Student: One leucine stands out in this target, on the tail just before a methionine and three closing glycines. How does the binder meet it?

The target, a MoaD/ThiS family protein from unclassified Oceanispirochaeta, is: MKALVEFVGYFALKTGKRSFTATLENREATVLDFLKQVEQAFVHSNLIVTEGVSLRSGVLIFHRKINGGTERIFDMNTILEEVNGHIIISTLMGGG

The starting minibinder, 91 residues long, is: MSEERREELRRKFLEAERRMAEVIASHEGKHPSLVREYAAYRLSGLSETYRLLYESDFDEEEREEDLEAMVELIDRLEEATEEFLERVRRQ

Folding the sequences together gives this model.
Amino acid sequence: MKALVEFVGYFALKTGKRSFTATLENREATVLDFLKQVEQAFVHSNLIVTEGVSLRSGVLIFHRKINGGTERIFDMNTILEEVNGHIIISTLMGGG
Amino acid sequence: MSEERREELRRKFLEAERRMAEVIASHEGKHPSLVREYAAYRLSGLSETYRLLYESDFDEEEREEDLEAMVELIDRLEEATEEFLERVRRQ
């Protein structure tokens, strides 16, 4: 399946991109699984996933709905297919 | 959660954003690098995140956490403005 993350705020600045797309082979891949891929591809400094197993404090994840609206995702074990593989990431933490 | 509380937070955020933009602009001539630093990732990033939170659909179970996040963003914007001014004074 294909997944898309939009980078907002600090993450857009850090990555130099507005978005990133990946293909996930597992149809039951979670939001957390995708975020690990994103971090490996662009960040390498645990800004998204602390110690490779959990979401870093202050990181906010949203679902971009087909109608263009958004809603928060609180459970990182959410199946990506259930949110159309389209998420947004931001943070409450300033990057210094 | 009342609509009044959400509108109060929106008003507070817009005021903090306006203040920081004004403070930064008044120092561009003497402190362009510092102004660029604070405009590029503190003001713009916090504003964009706030708009996501404010515009996102809520359900009642999740509203308190989102309001707390909005309060935190307002606090961080105000703290960034004070930090900017402190660094200006040290130069």

Tutor: That is Leu92, which rests against the binder's third helix, while the second helix covers the target's strands around Phe62. These structures and all effects on binding are computed, so treat them as plausible estimates rather than measurements.

Student: What do phenylalanine in place of the binder's Leu46 and threonine in place of Glu48 do?

Tutor: They leave predicted binding about unchanged, so the start remains the incumbent, our best so far. On the second helix, neither residue at 46 holds a contact. Thr48 settles against the target's Val8, but the binder's Leu52 leaves it.

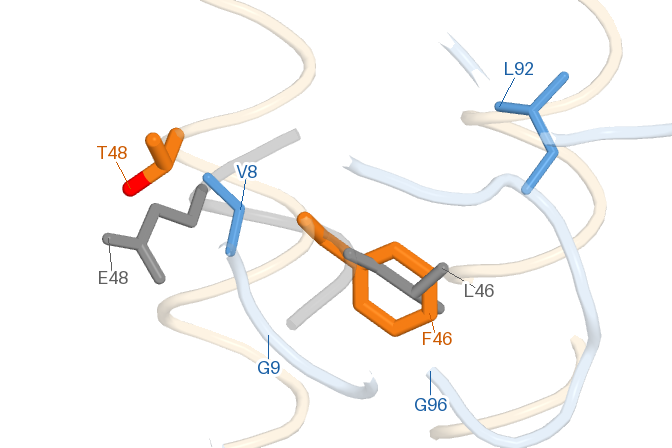
Threonine at 48 and phenylalanine at 46 with target Val8, Gly9, Leu92 and Gly96; old side chains are gray, new ones orange and target residues blue. Each close-up shows one of several predicted models, with close polar atoms joined by dashes; some don't hold up in repeat predictions, and the text doesn't count them.

Student: How is binding affected by tyrosine in place of Arg42, threonine in place of Glu48 and tryptophan in place of Glu62?

Tutor: It is predicted to become less favourable. Thr48 again meets the target's Val8, but Tyr42 only grazes Gly94, and Trp62, on the third helix, loses the glutamate's contact with Phe74. Two hydrogen bonds elsewhere also disappear.

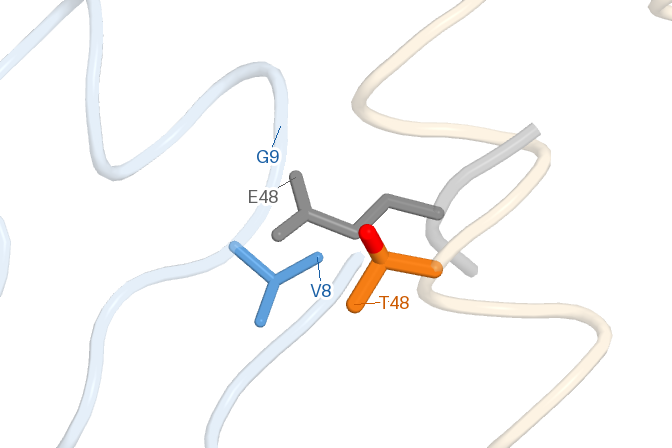
Threonine at 48 with target Val8 and Gly9.

Student: Consider phenylalanine in place of Leu46, methionine in place of Leu52 and threonine in place of Arg76. Do they raise, lower or preserve binding?

Tutor: They raise predicted binding, making this the incumbent. Met52 lies against the target's Phe62, Thr70 and Ile88, Thr76 keeps the hydrogen bond to Leu92's backbone, and Phe46 has no stable partner. The binder shifts, bringing its Tyr41 onto the target's Ala12 and its Arg42 into a hydrogen bond with Gly94's backbone. Flexible methionine may allow that, but no mutation is isolated.

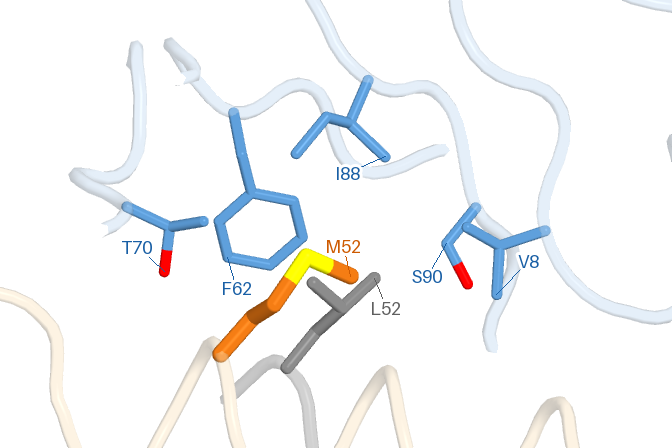
Methionine at 52 with target Val8, Phe62, Thr70, Ile88 and Ser90.

Student: Would glycine in place of Asp57 and asparagine in place of Asp66 change binding?

Tutor: Yes, it is modelled as stronger, and both carry forward. Asp57 had no lasting contact, whereas Gly57 makes a backbone hydrogen bond to the target's Glu71, perhaps because glycine lets the loop bend closer. Asn66 trades a salt bridge with the target's Arg72 for a hydrogen bond.

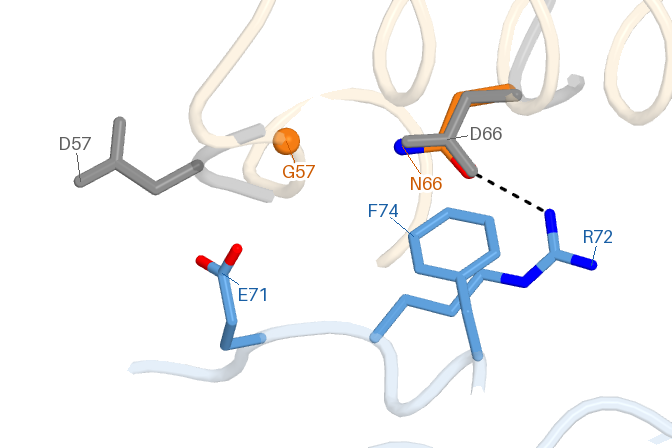
Asparagine at 66 and glycine at 57 with target Glu71, Arg72 and Phe74.

Student: Imagine isoleucine in place of Leu53 and valine in place of Leu73. How would affinity compare?

Tutor: Predicted affinity is far lower, with no reliable placement of the binder. Leu53 covered the target's Leu60 and Phe62, and Leu73 met Leu92. Both replacements branch next to the backbone, which may suit these helices and hydrophobic contacts poorly.

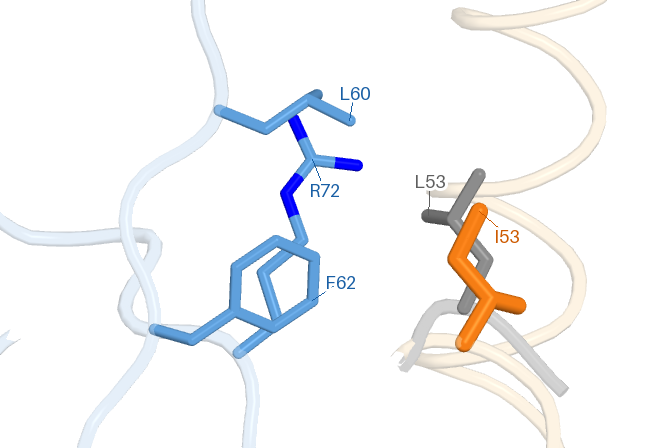
Isoleucine at 53 with target Leu60, Phe62 and Arg72.

Student: Is the variant with isoleucine in place of Glu48, leucine in place of Met52 and asparagine in place of Thr76 worse than the incumbent?

Tutor: Yes, it is predicted to be worse. All three retain their packing, and Ile48 even removes a like charge near the target's Glu6. However, the binder's loop loses contacts with the target's Glu71 and Arg72, for no evident reason.

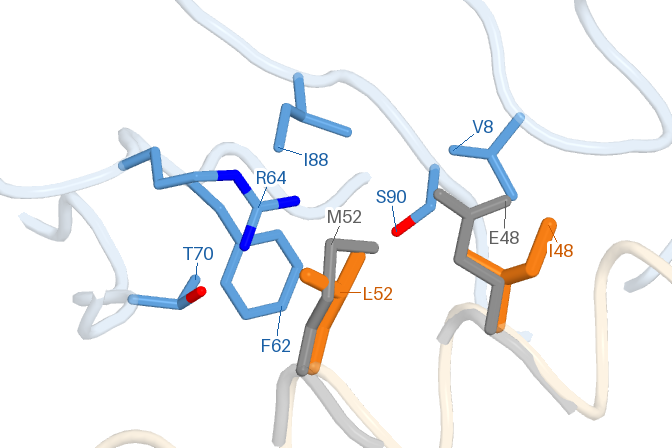
Leucine at 52 and isoleucine at 48 with target Val8, Phe62, Arg64, Thr70 and Ile88.

Student: Explain the effect of methionine in place of Tyr41, arginine in place of Leu53 and tryptophan in place of Glu62.

Tutor: They severely impair predicted binding, leaving no trustworthy pose. The original residues touched the target's Ala12 and Leu13, Leu60 and Phe62, and Phe74, respectively. Putting arginine's charge on a hydrophobic patch is one plausible cost.

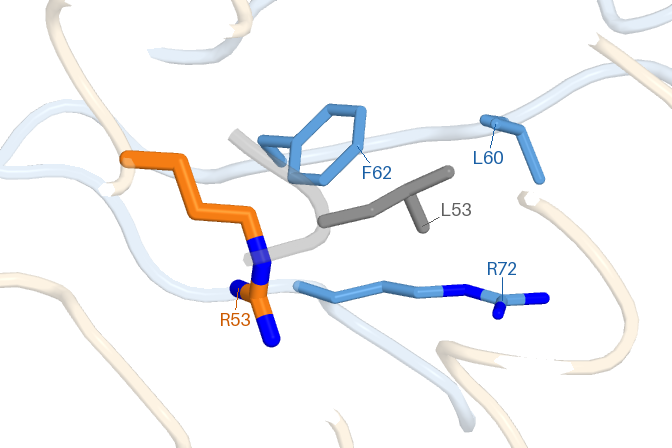
Arginine at 53, overlaid on the incumbent's pose, with target Leu60, Phe62 and Arg72.

Student: What happens with leucine in place of Gly45, alanine in place of Glu62 and histidine in place of Glu72?

Tutor: Computed binding falls sharply. Ala62 and His72 still touch the target's Phe74 and Leu92. Leu45 presses on Gly9, which glycine only brushed, and its bulk may push the second helix away, since contacts with Ala12 and Leu13 are lost.

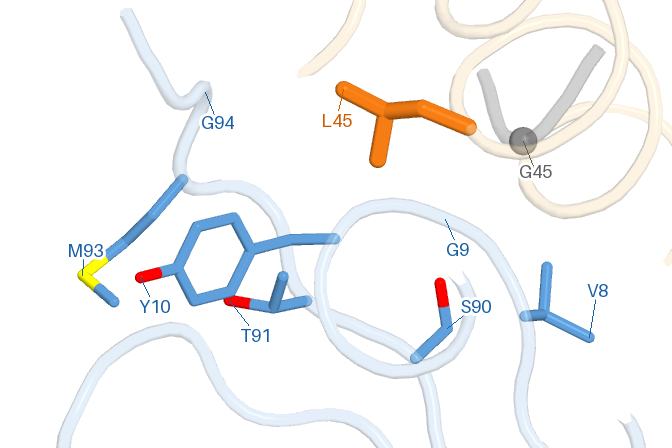
Leucine at 45 with target Val8, Gly9, Tyr10 and Met93.

Student: Take lysine in place of Phe46 and isoleucine in place of Leu53. Which way does binding move?

Tutor: Far down, in the prediction. Lys46 gains a hydrogen bond to the target's Met93 backbone and Ile53 still meets Leu60 and Phe62, yet the binder's Glu37 and Tyr41 lose contacts with the target's helix. The local contacts don't explain so large a drop.

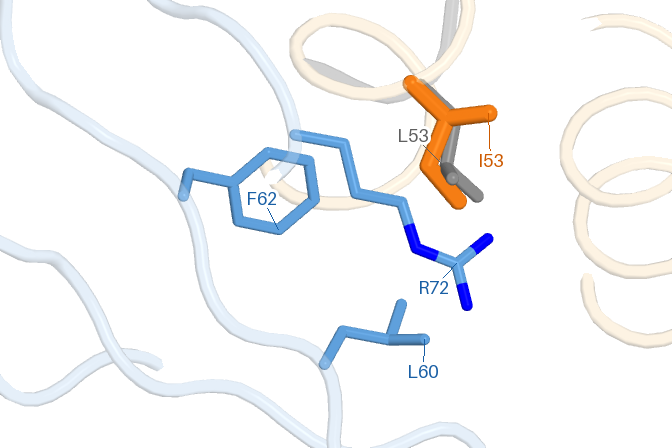
Isoleucine at 53 with target Leu60, Phe62 and Arg72.

Student: Would threonine in place of Tyr41 and asparagine in place of Gly57 make a difference?

Tutor: Yes, binding is expected to be weaker. Tyrosine spanned the target's Ala12 and Leu13, while the shorter threonine reaches only Leu13. Asn57 loses the backbone bond to Glu71, so either mutation could contribute.

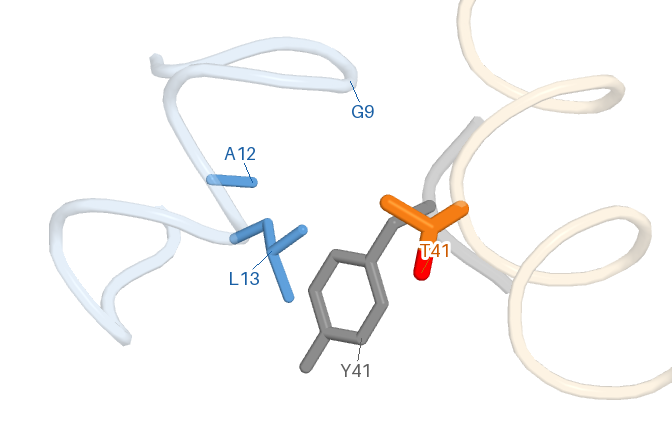
Threonine at 41 with target Gly9, Ala12 and Leu13.

Student: Suppose we put tryptophan in place of Leu53 and histidine in place of Glu62. How does affinity compare?

Tutor: Modelled affinity is much lower. His62 stays on the target's Phe74, but Trp53 loses Leu60 and hardly reaches Phe62, suggesting that its large ring does not fit where leucine did. The binder's loop also loses contacts.

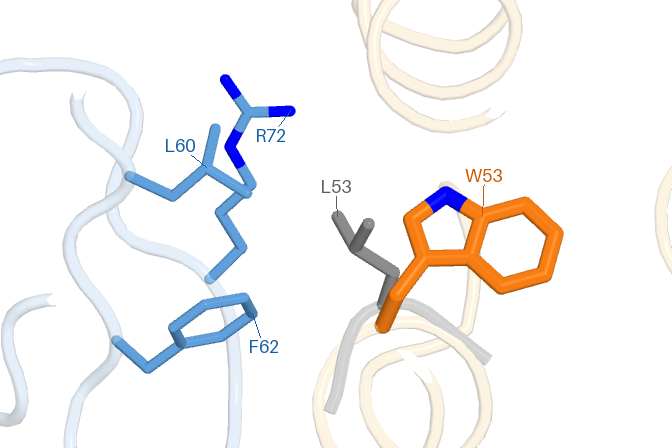
Tryptophan at 53 with target Leu60, Phe62 and Arg72.

Student: Is binding worse with asparagine in place of Tyr41, tyrosine in place of Glu65 and glutamine in place of Glu72?

Tutor: Yes, the prediction is worse. Tyr65 and Gln72 preserve contacts with the target's Phe74 and Leu92. Asn41, like threonine, misses Ala12, which hints that the aromatic ring's reach matters.

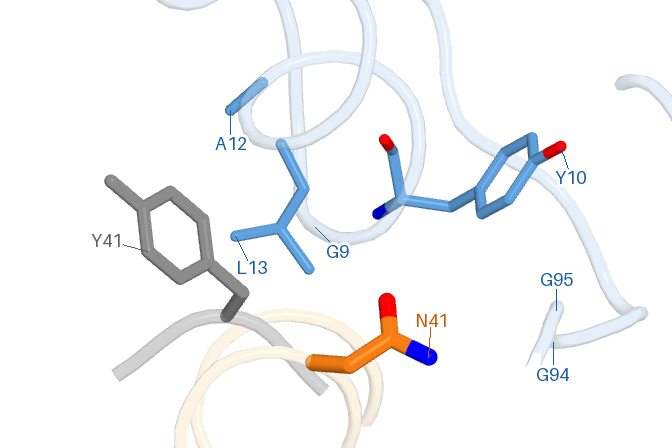
Asparagine at 41 with target Gly9, Tyr10, Ala12 and Leu13.

Student: What do phenylalanine in place of Met52 and arginine in place of Glu65 do?

Tutor: They greatly weaken predicted binding, and the docking becomes uncertain. A rigid ring may not fit among the target's Phe62, Thr70 and Ile88. Arg65 also reverses a charge beside Phe74, near the target's Arg72.

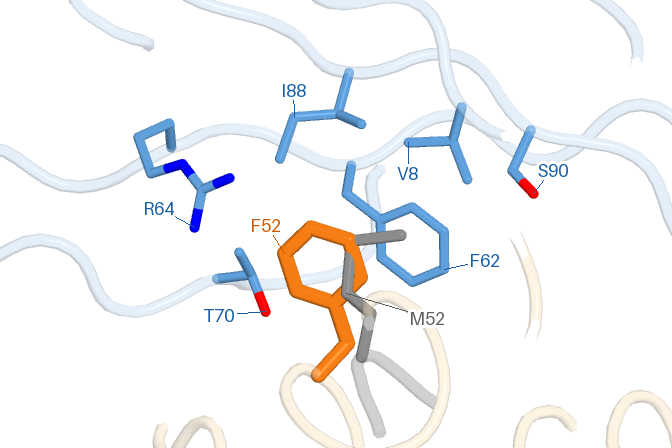
Phenylalanine at 52, overlaid on the incumbent's pose, with target Phe62, Thr70 and Ile88.

Student: How does binding respond to lysine in place of Tyr41, valine in place of Thr49 and arginine in place of Glu83?

Tutor: It is computed to be far less favourable, with no dependable pose. Lysine removes the ring from the target's Ala12 and Leu13, and valine lacks threonine's hydroxyl for bonding to Ser90. Glu83 only skimmed Gly96, so its part is unclear.

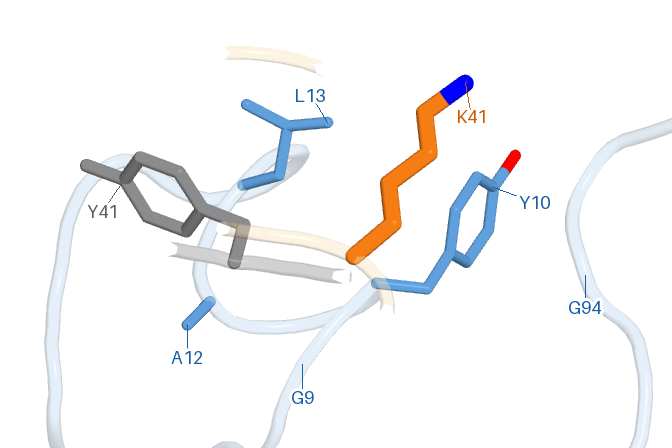
Lysine at 41, overlaid on the incumbent's pose, with target Tyr10, Ala12 and Leu13.

Student: Consider lysine in place of Phe58 and asparagine in place of Thr76. Does binding rise, fall or hold?

Tutor: Predicted binding rises, and this becomes the incumbent. The contacts barely change: Lys58 lies against the target's Glu71, and Asn76 still bonds to Leu92's backbone. A positive charge beside glutamate may help, although no salt bridge appears. Asn76 also featured in a weaker variant, so its contribution is uncertain.

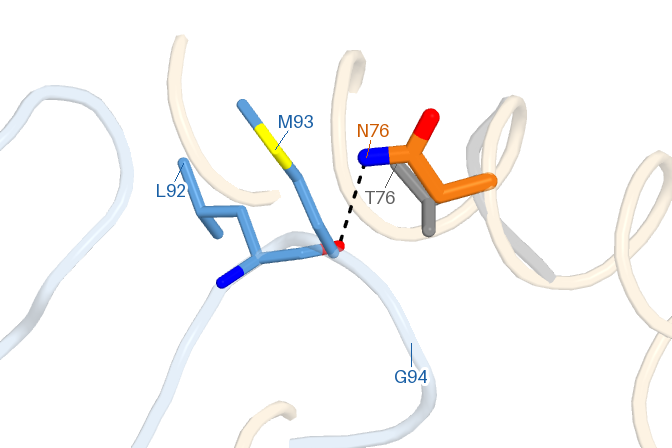
Asparagine at 76 with target Leu92, Met93 and Gly94.

Student: Would tyrosine in place of Gly45, asparagine in place of Thr49 and tyrosine in place of Lys58 alter binding?

Tutor: Yes, it is predicted to be far weaker, with no convincing arrangement. Tyr45 may crowd the target's Val8 and Gly9, Asn49 changes the residue against Ser90, and Tyr58 removes the positive charge beside Glu71.

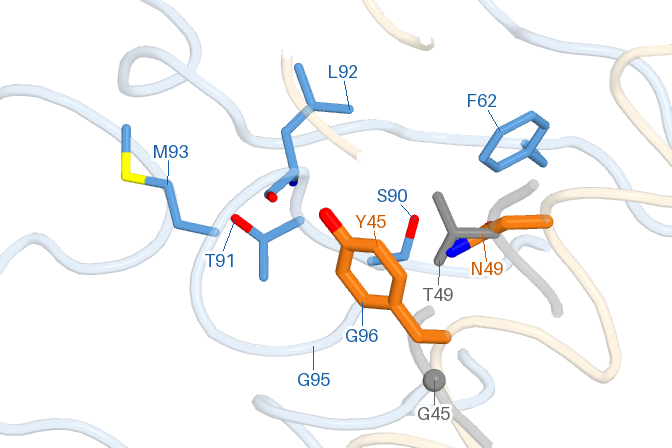
Asparagine at 49 and tyrosine at 45, overlaid on the incumbent's pose, with target Phe62, Ser90, Thr91 and Leu92.

Student: Picture glutamate in place of Ala40, glutamate in place of Phe46 and arginine in place of Lys58. How would affinity compare?

Tutor: Expected affinity is far lower. Arg58 still meets the target's Glu71, and Glu40 finds no partner. In the incumbent, Phe46 now lies on the target's Gly94 and Gly95, a contact Glu46 loses. Exposed glycine backbone plausibly suits a flat ring better than a charge.

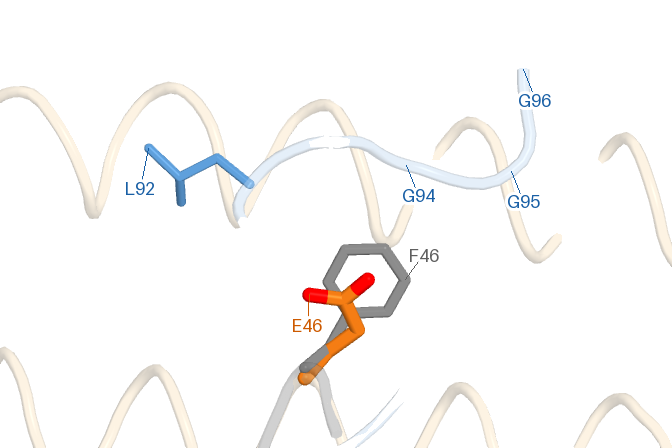
Glutamate at 46 with target Leu92, Gly94, Gly95 and Gly96.

Student: Which design is best overall?

Tutor: The one carrying Phe46, Met52, Gly57, Lys58, Asn66 and Asn76. It has a confidently modelled interface and is predicted to bind far better than the start.

Its sequence is: MSEERREELRRKFLEAERRMAEVIASHEGKHPSLVREYAAYRLSGFSETYRMLYESGKDEEEREENLEAMVELIDNLEEATEEFLERVRRQ

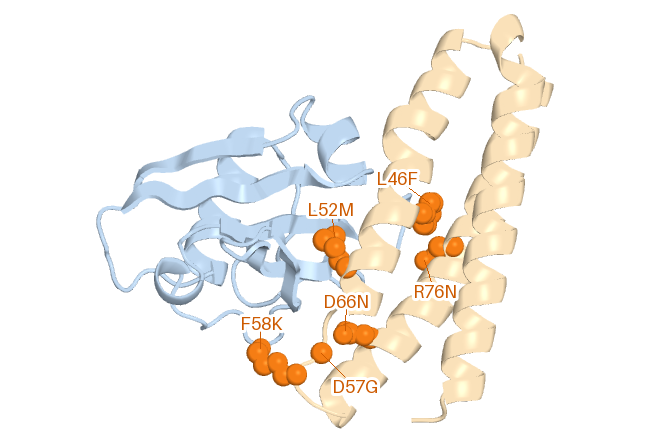
The final complex, with the target pale blue, the binder pale orange and side chains that differ from the start as orange spheres.

Student: So what does this target want from a binder?

Tutor: Every variant combines mutations, so single preferences are inferences. The predictions favor methionine at binder position 52 and leucine at 53 over the hydrophobic strands around the target's Phe62. They favor tyrosine at 41 across Ala12 and Leu13, threonine at 49 beside Ser90, and phenylalanine at 46 on the glycine tail.

At the target's Glu71 and Arg72, they favor glycine at 57 for backbone bonding, with lysine at 58 and asparagine at 66. The target's Leu92 suits leucine at 73 and a polar residue at 76 that bonds to its backbone. They argue against bulk at 45, a ring at 52, charge at 46, and replacing Tyr41 or Leu53.